Q: What are the target and the starting design?

A: The target is a DUF3368 domain-containing protein from unclassified Diapherotrites: MAKINQAVFDAGPVIHLTELNKQKCFYLFKKIFISKEVSEETKNSSKPKNFVIEILDGKHKDLTKIIAEKYELDLGEASSIALCRQNSIKLFFTDDLQARVFAKEQGIEVHGTIAILLRCFREKILSKEETIKTLKALKTDSSLFITADLIEFAVKEVKKF

The binder is a nanobody: EVQLVESGGGLVQPGGSLRLSCAASGYTSRIRVMGWYRQAPGKGREFVAAINNNGDADYADSVKGRFTISRDNSKNTVYLQMNSLRAEDTAVYYCAARRRSWGPYEYWGQGTQVTVSS

Predicted structure:
């Protein structure tokens, strides 16, 4: 049963979980909303039925352009934040640090792929061993730039339980 | 468009040092990761080091402790300090950049030759 009602995803977390064969983590959410831009970026990623592609109206398409230019974000990031605004969704997942800063300034709760893995561990979607292996694989087997220190910290947090 | 220009390569003795530079120009404000790859004759291109906008650095195991990547955001320049050089470090070194914290590198320099020889 889904533990989180809804969220917006940027392309990064969709791609990384797919690369790691952890698509079962998407079932942590009842609905995952993605913009048209994110949908195109993730077209080669298998998505379960709880993904919903949302179309931005004209106002929010204009907002996307403003966000991308002014805050130096790509269109996937900017359209995702605009989608949060359009649909009044307060939870957003992205691994881009600049997008996370801006989303937080907009009152949006924002997290990265590591947070999804840790929540899946707490909700028992992933076992302890599986979580530790997947965290390490995020650094070694995915294209995400991430430091060894951050992975080691996350692994230590999992080992406490 | 982003252009990357490497410099600082050359001939050096084993145990010596070199400092490579990579200057980025054009639309650089959206670059999130810059790094170095190298390619020895007859081999594939391999990862050396990368750095993000926060200054967090990552290294290949073969260069850890000998190479240091750094950046100067005011000049949009990334450096690779290469110490304790070995013959196996001989390669063409390429600068690369991408606009995302993940995915393939979008921009590549022309390369600079590093030769470590007695």

Numbering runs sequentially along each chain, without an antibody scheme. Every structure and binding change here is computed, not measured.

Q: How does the binder sit?

A: CDR1 meets the target's Glu72, Asp96 and Gln98, while CDR2 gathers around its Phe145 and reaches Lys139. CDR3 hydrogen-bonds to target backbone at Ser143 and Phe145, pairs with Glu41 and Asp74, and lies against the helix carrying His16.

Q: The first round changes the binder's aspartate 58 to tryptophan, in CDR2. Which version binds more strongly?

A: The starting design, by a wide predicted margin. Asp58 forms a salt bridge with target Lys139 and rests against Phe145. The variant cannot be placed reliably, perhaps because tryptophan removes the charge and adds bulk.

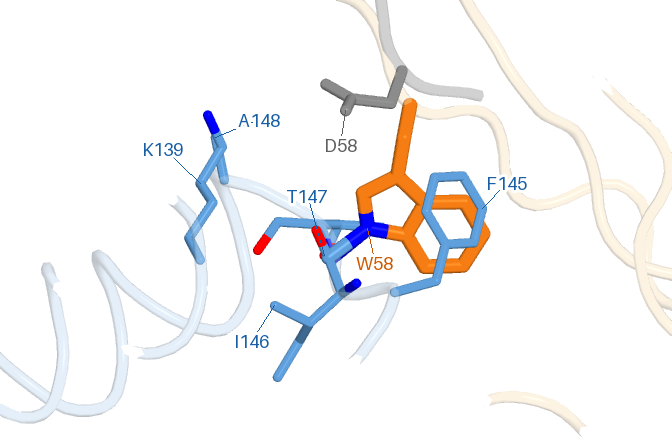
Aspartate 58 to tryptophan near target Lys139 and Phe145, with the old side chain gray, the new orange and target residues blue. Here and below, any dashes link polar atoms that lie close in one sampled model; the discussion ignores those that don't recur across predictions.

Q: Should aspartate 56 to glutamate, also in CDR2, bind worse?

A: No, it is predicted to bind about the same. Asp56 lies against target Phe145 and Thr147; the longer glutamate only grazes them and Leu97. That packing seems to matter little, and Asp56 stays.

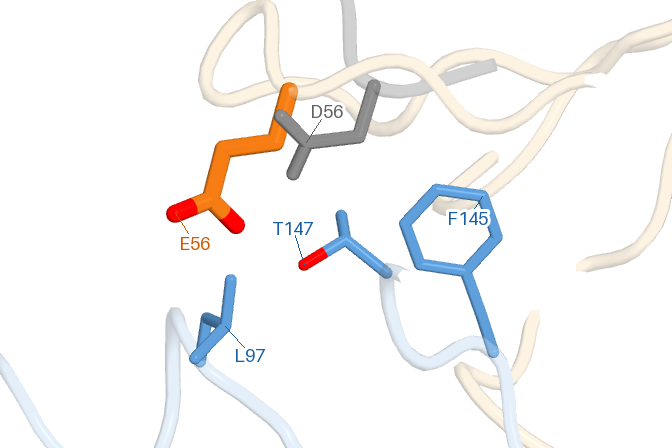
Aspartate 56 to glutamate near target Leu97, Phe145 and Thr147.

Q: Would binding suffer with arginine 32 to phenylalanine, in CDR1?

A: Yes, severely, in the prediction. Arg32 forms a salt bridge with target Asp96 and hydrogen-bonds to Gln98 and the Glu72 backbone. Phenylalanine's ring can do none of this, and the variant's placement is uncertain.

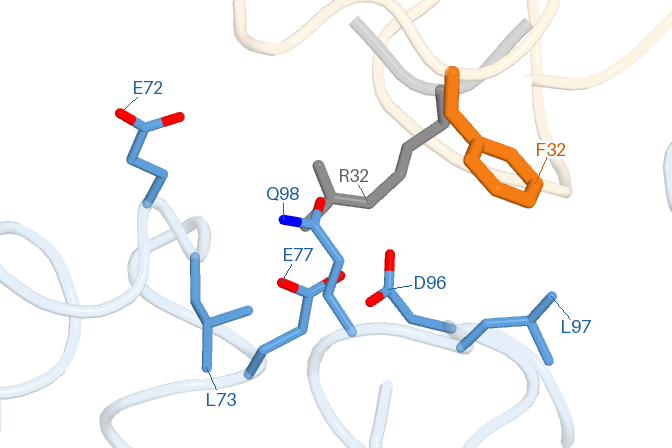
Arginine 32 to phenylalanine near target Glu72, Asp96 and Gln98.

Q: How does arginine 98 to glycine, in CDR3, affect the favourability of binding?

A: It is predicted to fall sharply. The binder's Arg98 hydrogen-bonds to the backbone of target Ser143. Glycine removes the side chain and may loosen the loop; no dependable arrangement emerges.

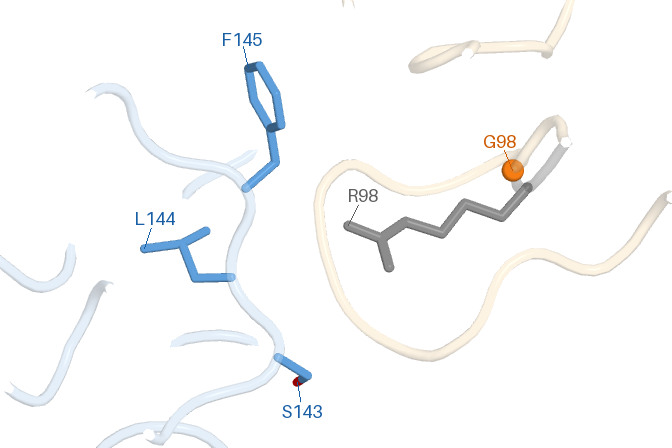
Arginine 98 to glycine near target Ser143, Leu144 and Phe145.

Q: How does isoleucine 51 to phenylalanine in CDR2, with serine 101 to threonine in CDR3, rank against the best design so far?

A: The variant is predicted to be stronger, so both edits carry forward. Position 51 still only brushes target Phe145, and position 101 keeps its backbone hydrogen bond to that residue. Elsewhere, binder Ser29 gains a hydrogen bond to target Glu72, and binder Asn54 meets Leu97. Neither edit can be credited alone.

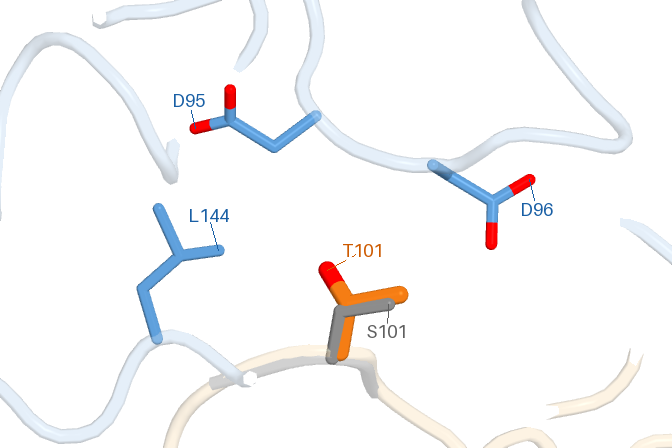
Serine 101 to threonine near target Asp95, Asp96 and Leu144.

Q: Should aspartate 58 to glutamine bind worse than this new best design?

A: Yes, it is predicted to be weaker. Glutamine stays against target Phe145 and hydrogen-bonds to the Ile146 backbone, but loses the Lys139 salt bridge. Gains elsewhere, including binder Arg100 pairing with target Glu77, apparently cannot make up for the charge. Asp58 stays.

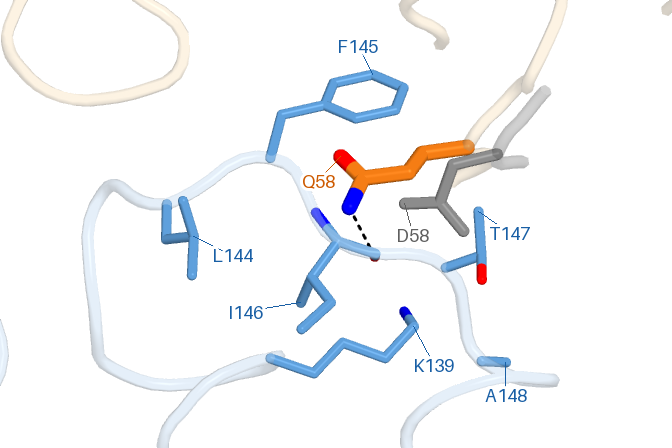
Aspartate 58 to glutamine near target Lys139, Phe145 and Ile146.

Q: Would arginine 100 to leucine, in CDR3, hurt binding?

A: Yes, the predicted loss is large. Arg100 forms salt bridges with target Glu41 and Asp74, whereas leucine merely rests against Asp74. Binder Trp102 also loses target Leu144, though Arg30 gains a hydrogen bond to the target's Leu73 backbone. This acidic patch appears to need a positive partner.

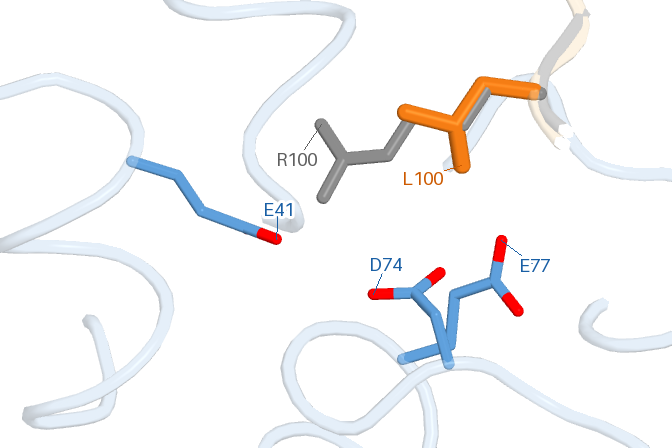
Arginine 100 to leucine near target Glu41, Asp74 and Glu77.

Q: What does tryptophan 102 to leucine, in CDR3, do to binding?

A: Predicted binding becomes much less favourable. Trp102 covers target Ala11, Gly12, Ile15, His16 and Leu144. Leucine may be too short to span that surface, though the variant's position is too uncertain to tell.

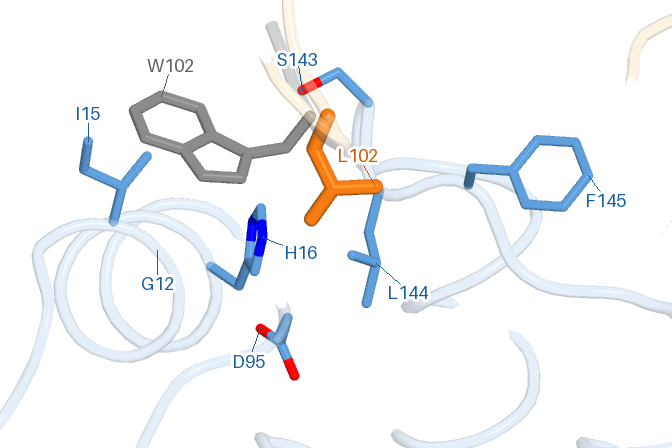
Tryptophan 102 to leucine, laid onto the earlier design's pose, near target Gly12, Ile15, His16 and Leu144.

Q: Which is stronger, tryptophan 102 to arginine or the best design so far?

A: The arginine variant is predicted to be stronger, and it carries forward. It gives up target Ala11, Ile15 and Leu144, keeps Gly12 and His16, and adds a salt bridge to Glu41. Its long chain plausibly preserves some packing while bringing a charge to the acid. Binder Asp58 also gains contact with target Thr147 and a hydrogen bond to the Ala148 backbone.

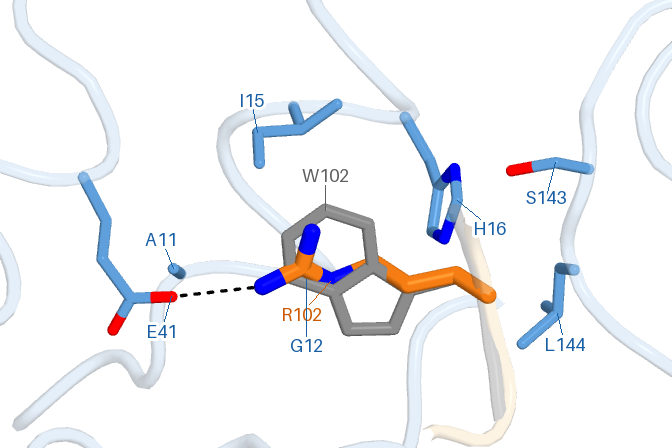
Tryptophan 102 to arginine near target Gly12, His16 and Glu41.

Q: Should serine 29 to asparagine, in CDR1, bind worse?

A: No, the two look equivalent in the prediction. Both small polar residues touch and hydrogen-bond to target Glu72. Ser29 is retained.

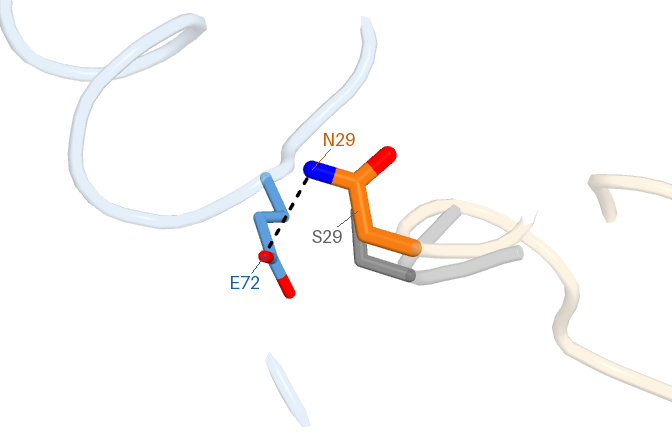
Serine 29 to asparagine beside target Glu72.

Q: Would binding suffer with arginine 32 to serine?

A: Yes, a steep drop is predicted. Arginine's links to target Glu72, Asp96 and Gln98 vanish, and serine, probably too short, makes no lasting contact. A new salt bridge from binder Arg30 to target Asp74 does not compensate.

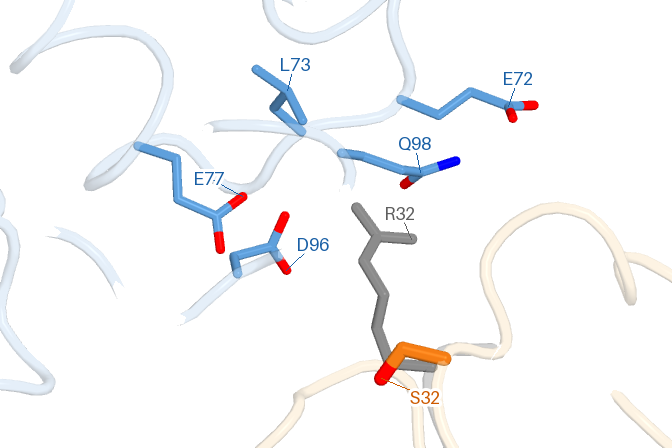
Arginine 32 to serine near target Glu72, Asp96 and Gln98.

Q: How does asparagine 54 to glycine, in CDR2, affect favourability?

A: It is predicted to rise, and the edit carries forward. Asn54 lies against target Leu97, which glycine hardly reaches, while binder Thr101 gains contact with target Asp95 and Leu144. Removing the side chain may let the loops settle closer, but the local contact alone does not explain the gain.

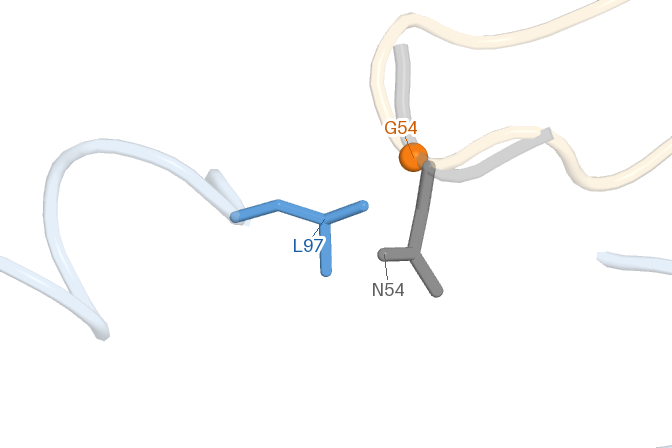
Asparagine 54 to glycine beside target Leu97.

Q: How does arginine 32 to tyrosine rank against the best design so far?

A: It is predicted to be far weaker. Tyrosine leans on target Asp96 and Leu97 but loses the Asp96 salt bridge, the Gln98 contact and the hydrogen bond to the Glu72 backbone. Binder Ala50 also loses target Phe145. With phenylalanine and serine faring badly too, both reach and positive charge seem important.

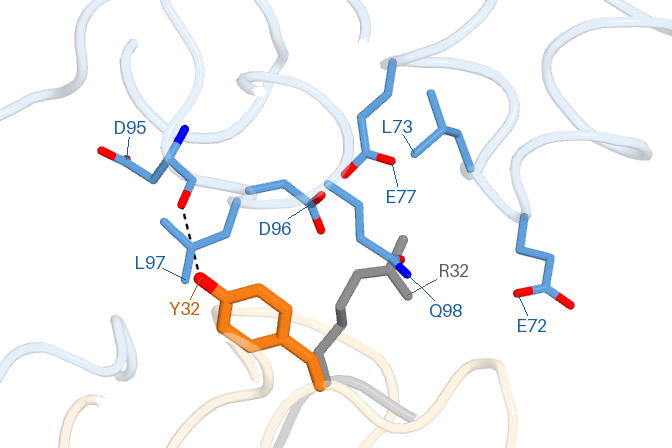
Arginine 32 to tyrosine near target Glu72, Asp96, Leu97 and Gln98.

Q: Should glycine 54 to aspartate with alanine 57 to leucine, both in CDR2, bind worse?

A: Yes, the pair is predicted to be weaker. Asp54 rests against target Leu97, while Leu57, like alanine, only skims Phe145 and Thr147. Binder Asp58 loses target Thr147 and Ala148, and Thr101 loses target Asp95. Either edit could be responsible, and neither is kept.

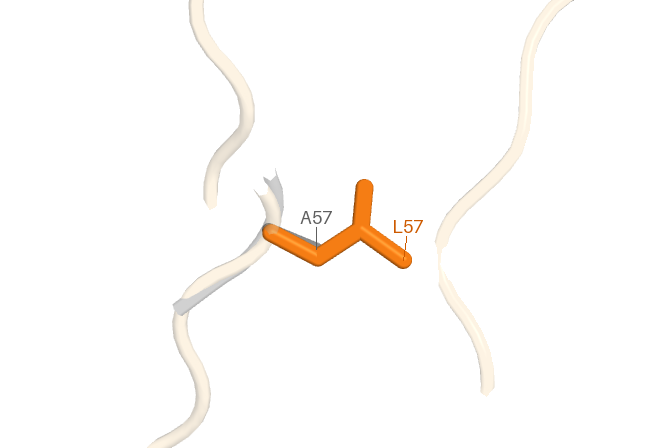
Alanine 57 to leucine, with no target residue close enough to be drawn.

Q: Would binding suffer with aspartate 58 to asparagine plus arginine 98 to aspartate?

A: Yes, heavily, according to the prediction, and the variant has no trustworthy placement. Asparagine lacks the charge that pairs with target Lys139, and aspartate cannot donate arginine's hydrogen bond to the Ser143 backbone. Their separate effects are unresolved.

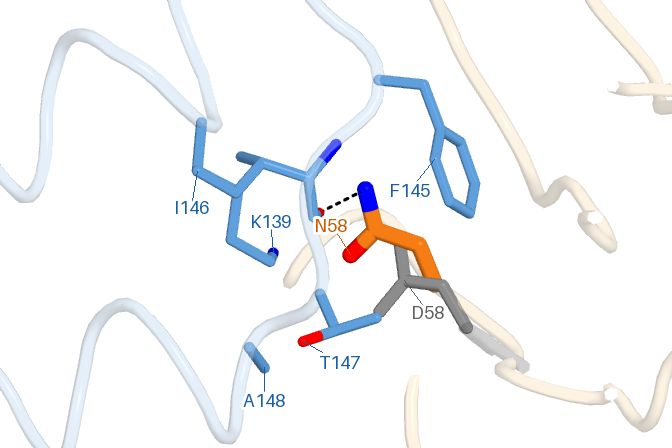
Aspartate 58 to asparagine near target Lys139, Phe145 and Ala148.

Q: Which design is best overall?

A: The one combining isoleucine 51 to phenylalanine, asparagine 54 to glycine, serine 101 to threonine and tryptophan 102 to arginine. It is predicted to bind far better than the start, with a confidently modelled interface.

Its sequence is: EVQLVESGGGLVQPGGSLRLSCAASGYTSRIRVMGWYRQAPGKGREFVAAFNNGGDADYADSVKGRFTISRDNSKNTVYLQMNSLRAEDTAVYYCAARRRTRGPYEYWGQGTQVTVSS

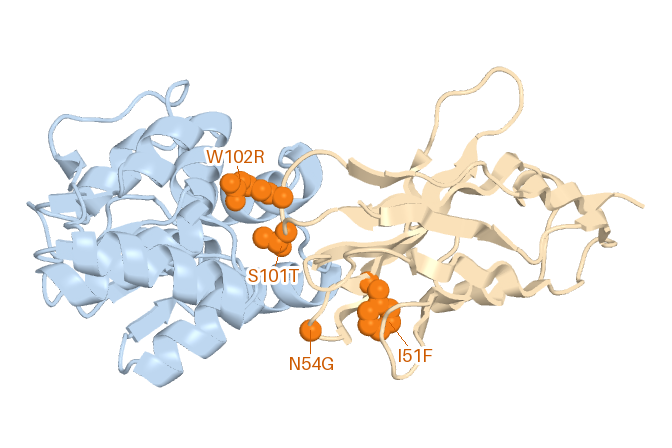
The final complex, target pale blue and binder pale orange, with side chains that differ from the start as orange spheres.

Q: What does this target want from a binder?

A: The predictions favor long, positive side chains facing its acids: Arg32 at target Asp96, Arg100 at Glu41 and Asp74, and Arg102 at Glu41 while lying along Ala11, Gly12 and His16. They also favor negative Asp58 opposite target Lys139, and Arg98 bonding to the target's Ser143 backbone.

Binder Val33, Ala50 and Asn52 surround target Phe145, whose backbone bonds to Thr101, though threonine's benefit is seen only together with Phe51. Glycine is preferred at binder position 54, while 29 and 56 tolerate similar residues. The predictions argue against neutral replacements at 32, 58 or 100, glycine at 98 and leucine at 102.